The target is ribose 1,5-bisphosphate phosphokinase PhnN from Hyphomicrobiales.

Target sequence: MTGEDHILEDRPKCGGMRREGGVFVAIVGPSGAGKDTLIRRARDQFREDGRIHFVRRVITRDVDLASEDHATMTPEAFEAAEKKGAFALSWAAHGLHYGLPAEIDKRIAEGQVVVANVSRRVLPDIEARYPHALVVEVTASVDVLAERLSQRGRETREAIAARLARNVPVALEACEVVKIDNSGPVENAAGMLVRLLTDRLNWREAAASLRKD

Starting minibinder sequence: MRKIRFRLERPILWYIYKDGKPAVEPIYRIRFTDEVFLEKLAKRLGKKVEELGDYVDAFVYPSIGKVIVLIPKQDIAREITLEEYLEILREVLR

A model of the two together, with the target as the first chain:
């Protein structure tokens, strides 16, 4: 093999141009991977840490019912809020609309780490919008995903496995992508996420010791 | 000797548990634009080369002997073994 293309070096750290900016951590992955569980465990670990913010998504519902994991709006309220610029990012999936509150832009500008559960479809927008982005893809083996999803309905393991086989790997040019395997006990994957976030917070603090307001 | 056209991308760090301990392993990302590689890959996948388009992305998992081939034109991914992947490379180099 004699190809001349190679990775000359890591992409310039966004720190070279925007080292004072925060980091957007995008959590993605297929249904059944356990993303929300991992995020909740990490949020609990960092509950008192002002350097990191776990985004509460806004999701459309016929009834406005909120929780710690997300807020809700009616579709009409969501559309009105969107027109007024309430969301930094929004997308649609499975007949629902999702939005990330616009305040996250301020948090990132102030140097915070922001963690959000997002659709892989908005990753290009995140890459374009935020100078420092980390994509964390949470997955599990096909067998584990099929088992978890089959317990929820009448879909066969074969139909679920075929659907899962069509999942496309995350491939981005500008931002870092890491992958966490959640095939085993959830505590293992949660510990990996916590360690990853801790490393990012430690690096940011060392690099931004003289941040200006 | 024939040269294969490809681009090597930044590896993905894969956080897994191995033998009860945390581990981090690389997943290698390679974009292939080489027409002969695409032709032989398409044949193994039971596809016409036109269905692959101008390039494919290979995600190579050395520790588990697997390669995930992303076919952007069709927005799908197909799995082949590392051994099958290496065999394609050997055939292209002939």
């Amino acid at each position: 093999m004699t190809g001349e293309d190679h990775i000359l070096e890591d992409r310039p750290k966004c720190g070279g141009m925007r080292r004072e900016g925060g980091v957007f951590v995008a959590i993605v992955g297929p249904s059944g991977a356990g993303k929300d569980t991992l995020i909740r465990r990490a949020r609990d670990q960092f509950r008192e840490d002002g350097r990191i913010h776990f985004v509460r998504r806004v999701i459309t519902r016929d009834v406005d019912l909120a929780s710690e994991d997300h807020a809700t709006m009616t579709p009409e309220a969501f559309e009105a809020a969107e027109k007024k610029g309430a969301f930094a990012l929004s997308w649609a999936a499975h007949g629902l609309h999702y939005g990330l509150p616009a305040e996250i832009d301020k948090r990132i500008a102030e140097g915070q780490v922001v963690v959000a559960n997002v659709s892989r479809r908005v990753l290009p927008d995140i890459e374009a919008r935020y100078p420092h982005a980390l994509v964390v893809e949470v997955t599990a083996s096909v067998d584990v995903l099929a088992e978890r999803l089959s317990q929820r309905g009448r879909e066969t393991r074969e139909a679920i496995a075929a659907r899962l086989a069509r999942n496309v790997p995350v491939a981005l040019e500008a931002c870092e992508v890491v992958k966490i395997d959640n095939s085993g006990p959830v505590e293992n994957a949660a510990g990996m996420l916590v360690r990853l976030l801790t490393d990012r917070l430690n690096w940011r603090e060392a690099a931004a010791s003289l941040r200006k307001d | 000797m024939r040269k294969i056209r490809f681009r090597l991308e930044r590896p993905i760090l894969w956080y897994i548990y191995k033998d009860g301990k945390p581990a981090v392993e690389p997943i290698y990302r390679i974009r292939f634009t080489d027409e002969v590689f695409l032709e032989k890959l398409a044949k193994r996948l039971g596809k016409k080369v036109e269905e692959l388009g101008d390039y494919v992305d290979a995600f190579v998992y050395p520790s588990i002997g697997k390669v995930i081939v992303l076919i952007p034109k069709q927005d799908i991914a197909r799995e082949i073994t590392l051994e099958e992947y290496l065999e394609i490379l050997r055939e292209v180099l002939r």

All structures and effects on binding described here are computed predictions, not laboratory measurements.

The first mutant, p.Tyr17Met + p.Arg29His, is predicted to help binding relative to the starting design. On binder strand 2, Met17 rests against the target's helical residues Asn188 and Met192, as the tyrosine did. On strand 3, Arg29 gives up a hydrogen bond to the backbone of target Leu172, and His29 only grazes target Ala171. A flexible methionine may fit the helix better than a rigid ring, though this pair cannot separate the two effects. Both edits are carried forward.

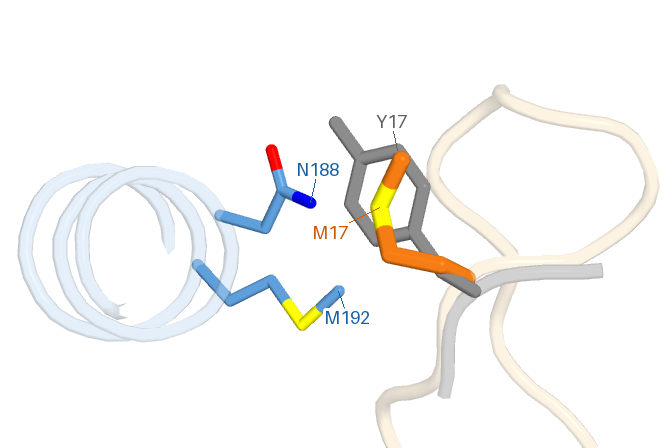
Binder edit p.Tyr17Met beside target Asn188 and Met192, with the old side chain gray, the new one orange and target residues blue. Here and below, any dashes link polar atoms that lie close in one sampled model; only those that persist from model to model count as bonds in the text.

The mutant p.Leu13Ile + p.Asp75His + p.Ile76Val is predicted to bind far less strongly than the best design so far. Before the edits, binder Leu13 pairs its backbone with that of target Lys179. On binder strand 6, Asp75 and Ile76 brush target Val168, and Asp75 also skims target Arg120 and Arg166. Afterwards the binder cannot be placed reliably, so there are no new contacts to explain the loss. The edits are dropped.

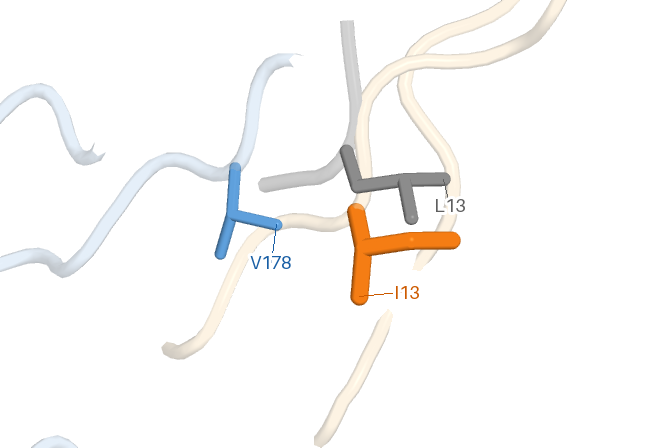
Binder edit p.Leu13Ile, shown with target Val178.

Carrying p.Ile16His, the binder is expected to engage the target more readily than the best design so far. Both side chains lie against target Asp181 from strand 2, and binder Arg10 gains a contact with target Glu176. A polar imidazole is plausibly a better neighbour for a carboxylate than a purely hydrocarbon side chain. His16 is kept.

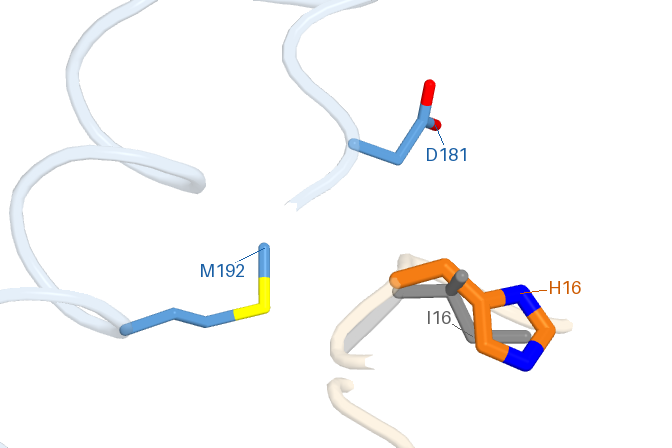
Binder edit p.Ile16His, with target Asp181 and Met192.

Relative to the best design so far, p.Arg31Glu makes the predicted interaction weaker. Arg31, on binder strand 3, forms a salt bridge with Glu173 in a target loop, and glutamate puts a negative charge beside that same acid. Trading attraction for repulsion is the likely cost, and a new contact between binder His29 and target Ala171 does not make up for it. Arg31 stays.

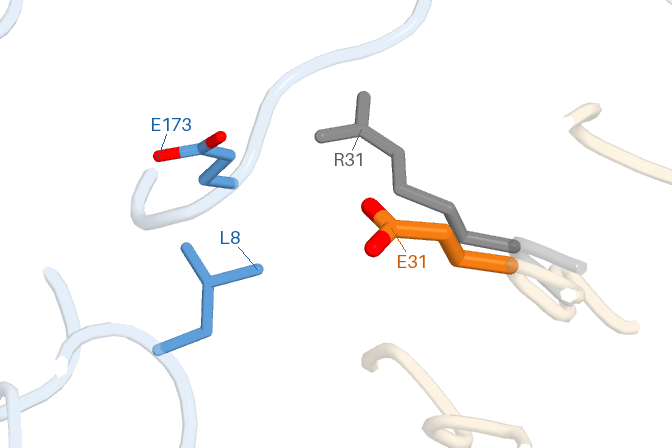
Binder edit p.Arg31Glu, with target Leu8 and Glu173.

With p.Ile68Glu, the binder's modelled hold on the target tightens. Ile68, on strand 5, sits against target Pro169, whereas the glutamate forms a salt bridge with target Lys179. The binder also shifts on the target, and its His29 settles against target Ala171. The gain may come from the charge pair, the new position or both. This mutant becomes the best design so far.

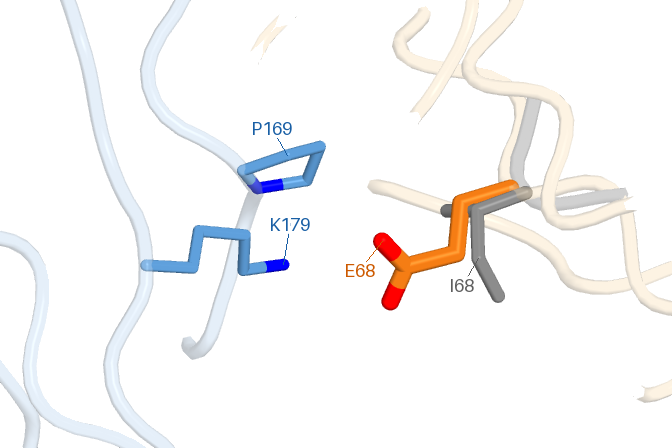
Binder edit p.Ile68Glu, with target Pro169 and Lys179.

As far as predicted binding goes, p.Ala58Val is about neutral. Position 58 lies on binder strand 4, and neither alanine nor valine makes a lasting contact with the target. Neighbouring side chains on a strand point to opposite faces, which may explain why this position matters little although binder Phe59 meets the target. The edit is not kept.

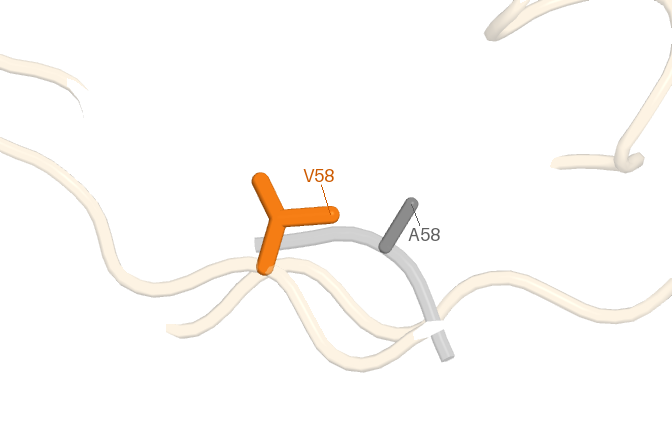
Binder edit p.Ala58Val, with no target residue near enough to draw.

The edit p.Lys48Asn seems, in the prediction, not to matter for binding. It removes a positive charge from a binder loop, but neither residue has a steady partner on the target, so there is presumably little to gain or lose. The best design so far retains Lys48.

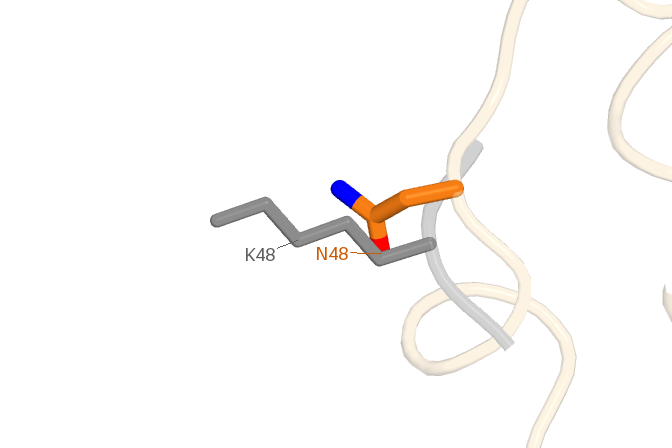
Binder edit p.Lys48Asn, with no target residue within drawing range.

The p.Tyr61Asn mutant is computed to bind about as strongly as the best design so far. Tyr61, on binder strand 4, hydrogen-bonds to target Lys179, while the shorter asparagine finds no regular partner. Lys179 also loses its contact with binder Ile27 and its salt bridge with binder Glu68, which now lies against target Pro169. These side-chain contacts to the lysine appear dispensable, or are offset by the new packing. Tyr61 remains.

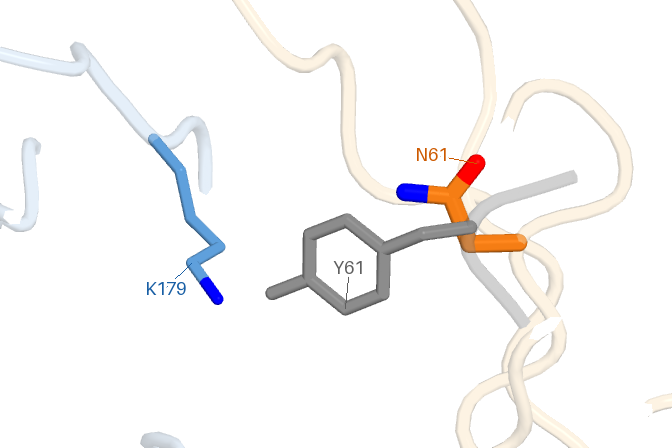
Binder edit p.Tyr61Asn, shown with target Lys179.

Given p.Arg7Leu, the binder is predicted to bind much as before. On strand 1, Arg7 forms a salt bridge with target Glu173, whereas leucine meets Ile7 near the target's amino terminus. Binder Ile27 loses its contact with target Lys179. A hydrophobic contact may be compensating for the lost charge pair. The edit is set aside.

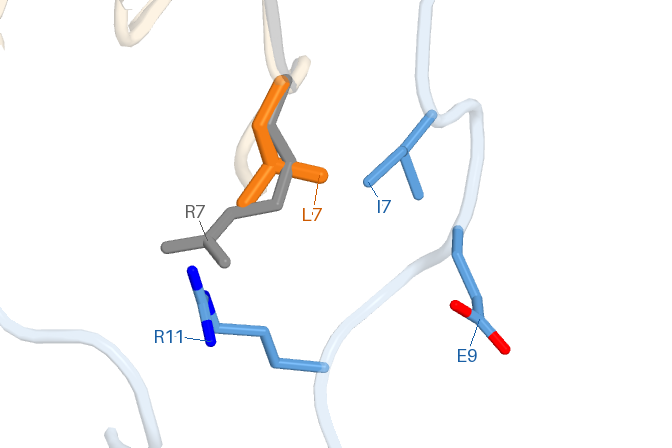
Binder edit p.Arg7Leu, with the old binder laid onto the new pose and target Ile7, Glu9 and Arg11 drawn.

Compared with the best design so far, p.Met17Tyr weakens the modelled interaction. The restored tyrosine still lies against target Asn188 and Met192 and even adds a hydrogen bond to Asn188, while binder Ile27 parts from target Lys179. This reversal isolates position 17 and supports the idea that a flexible, nonpolar side chain suits the helix surface. An added hydrogen bond need not help, since both partners must give up water to form it. Met17 is retained.

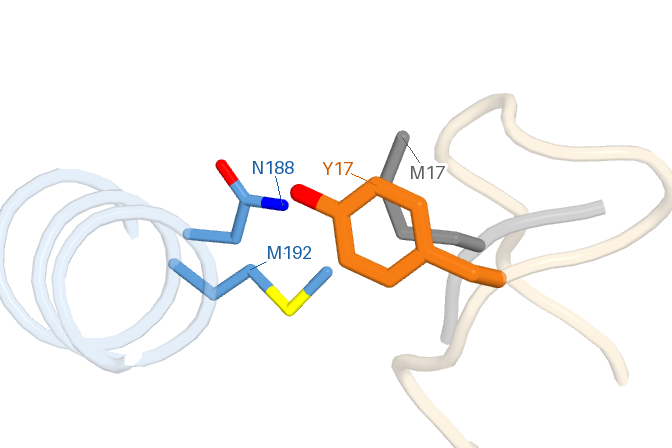
Binder edit p.Met17Tyr beside target Asn188 and Met192, with the old binder overlaid on the new pose.

With p.Glu9Ile + p.Asp57His + p.Asp75Tyr, the predicted grip on the target grows firmer. In a binder loop, Glu9 has no steady partner, but Ile9 leans on target Glu173. On strand 4, Asp57 only skims target Ala171, whereas His57 nestles against both Ala171 and Glu173. On strand 6, Tyr75 turns a glancing contact with target Val168 into close packing and hydrogen-bonds to target Arg120. Removing acids near Glu173 may relieve repulsion while the new side chains cover more of the target loop, but no single edit can be credited. All three are carried forward.

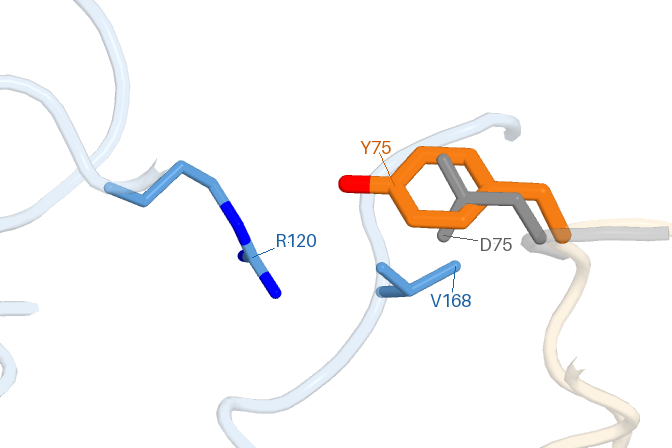
Binder edit p.Asp75Tyr, with target Arg120 and Val168.

For computed binding, p.Arg10Gly is roughly neutral. Glycine removes the loop side chain that lies against target Glu176, and the hydrogen bond from binder Tyr61 to target Lys179 also disappears. Neither contact seems essential, in agreement with the earlier result at position 61. The best design so far keeps Arg10.

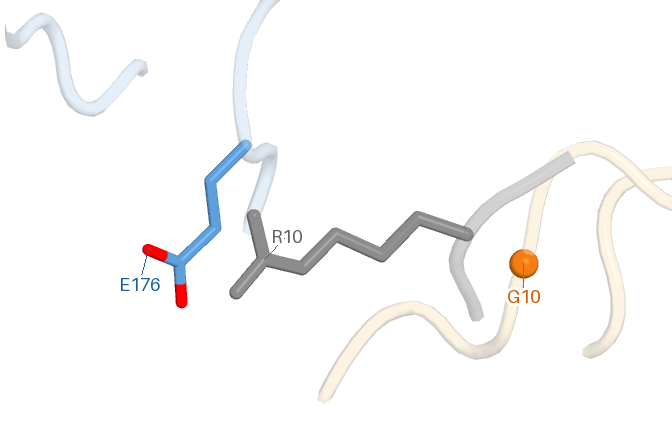
Binder edit p.Arg10Gly, shown with target Glu176.

The combination p.Ala23Val + p.Arg44Lys + p.Tyr75Asp appears to make little difference to predicted binding. Binder positions 23, on strand 3, and 44, on helix 1, have no consistent target contact before or after. Asp75 loses the tyrosine's hydrogen bond to target Arg120 and only brushes target Val168. Unless the other two edits mask a loss, this suggests that the earlier gain owes more to Ile9, His57 or both than to Tyr75. None of these edits is adopted.

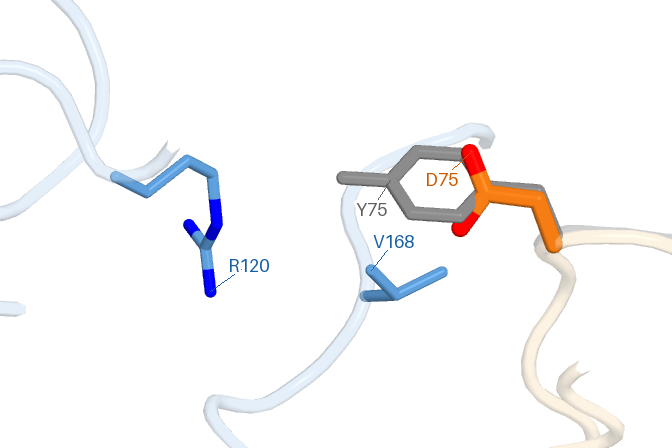
Binder edit p.Tyr75Asp, with target Arg120 and Val168.

The mutant p.Ile9Trp + p.Met17His + p.His57Arg is expected to bind much less strongly than the best design so far. Binder Trp9 stays against target Glu173 and hydrogen-bonds to its backbone. His17 keeps the contacts with target Asn188 and Met192 and adds a hydrogen bond to Asn188. Arg57 exchanges packing against target Ala171 and Glu173 for a salt bridge with Glu173. Meanwhile, binder Arg10 and His29 lose their contacts with target Glu176 and Ala171, respectively. Lost packing and a polar ring at position 17 may outweigh the new bonds, but the contacts do not clearly explain so large a drop. The set is discarded.

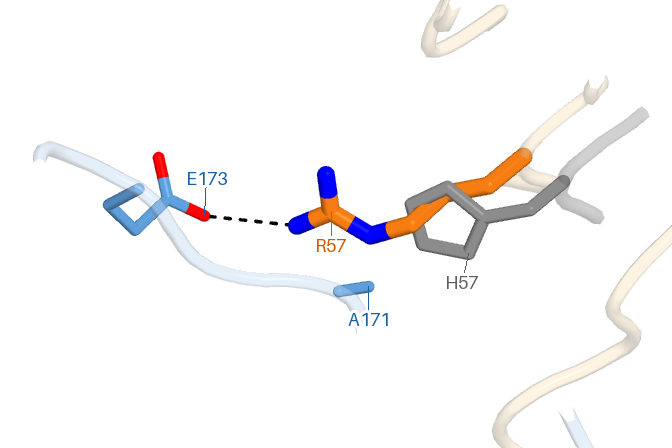
Binder edit p.His57Arg, with target Ala171 and Glu173.

Bearing p.Leu13Trp, the binder is modelled to bind about as readily as before. Leucine and tryptophan make the same backbone hydrogen bond with target Lys179. Because this strand pairing runs through the main chain, it can apparently accommodate a much larger side chain. Leu13 is left in place.

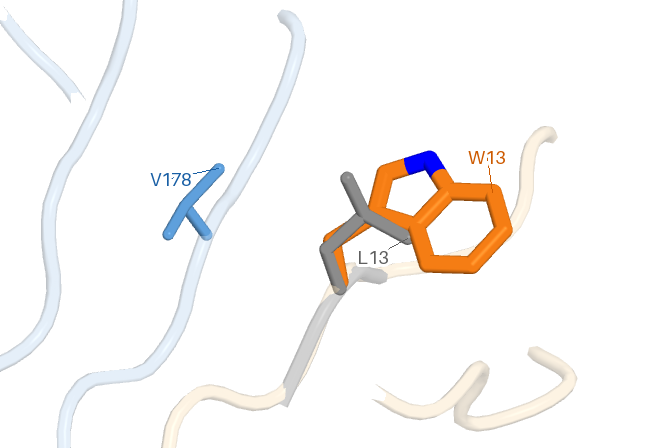
Binder edit p.Leu13Trp, shown with target Val178.

Against the best design so far, p.Leu13Lys + p.Trp14Tyr + p.His16Asn makes the predicted interaction far weaker. All three positions lie on binder strand 2. Lys13 preserves the backbone bond to target Lys179 and adds a contact with target Val178. Where Trp14 lies along target Lys179, Tyr14 meets target Asp181 instead, and Asn16 only grazes target Asp181 and Met192. Binder Ile12 also comes away from Lys179, and binder His57 from target Glu173. Looser packing along the paired strands is a plausible cause, though the blame cannot be divided. The edits are rejected.

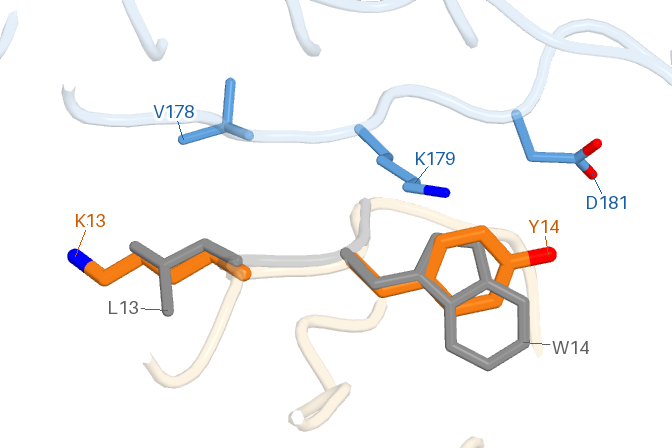
Binder edits p.Leu13Lys + p.Trp14Tyr, with target Val178, Lys179 and Asp181.

With p.Ile9His + p.Leu13Val + p.Ile27Lys, the computed hold on the target loosens greatly. In the best design so far, Ile9 rests on target Glu173, Leu13 pairs with the backbone of target Lys179, and Ile27, on strand 3, just reaches that lysine. The mutant has no trustworthy bound arrangement, so its contacts cannot be read. Binder Lys27 might repel Lys179. Both mutants with a beta-branched residue at position 13 also lack a reliable placement, although each carries other edits. This set is not kept.

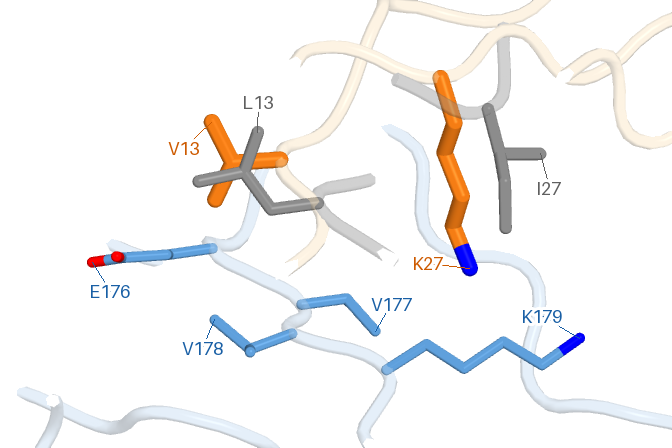
Binder edits p.Leu13Val + p.Ile27Lys, with target Glu176, Val177, Val178 and Lys179.

The best design overall carries p.Glu9Ile + p.Ile16His + p.Tyr17Met + p.Arg29His + p.Asp57His + p.Ile68Glu + p.Asp75Tyr. It is predicted to bind far better than the start, and its interface is modelled with confidence.

Final sequence: MRKIRFRLIRPILWYHMKDGKPAVEPIYHIRFTDEVFLEKLAKRLGKKVEELGDYVHAFVYPSIGKVEVLIPKQYIAREITLEEYLEILREVLR

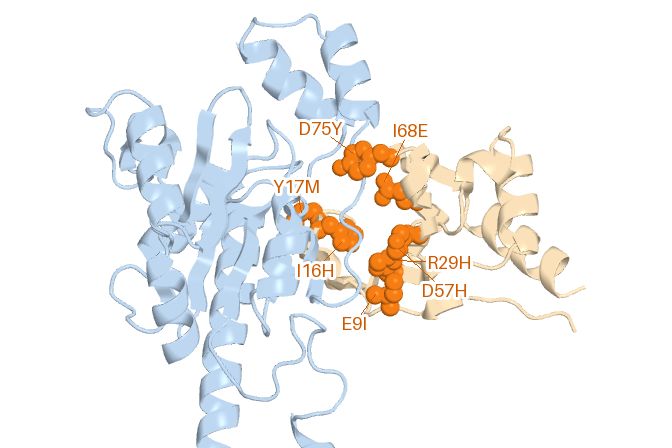
The whole final complex, with the target pale blue, the binder pale orange and side chains that differ from the start as orange spheres.

The predictions favor a binder whose strand 2 pairs with the target strand running from Glu176 to Asp181. Binder Leu13 and Tyr15 supply the backbone hydrogen bonds, while hydrophobic Ile12 and aromatic Trp14 and Tyr15 cover target Val177 through Ile180, with Tyr15 also reaching Met192. On the same binder strand, histidine is preferred to isoleucine at 16, beside target Asp181, and methionine to tyrosine at 17, against the target helix.

Along the target loop from Val168 to Glu173, the predictions favor a positive Arg31 opposite Glu173 and, taken together, Ile9 and His57 in place of acids. Binder His29, Phe59, Leu70, Tyr75 and Ala77 complete the packing there, though Tyr75 appears replaceable. Glutamate is preferred to isoleucine at binder position 68, even though it lies against target Pro169 in the final model without its earlier salt bridge.

The predictions argue against a negative charge at binder position 31 and, less certainly because the edits come in groups, against beta-branched residues at 13 or changing Trp14 and His16 together. The substitutions tried at binder positions 7, 10, 48, 58 and 61 make little predicted difference, and extra hydrogen bonds or salt bridges are no guarantee of better predicted binding.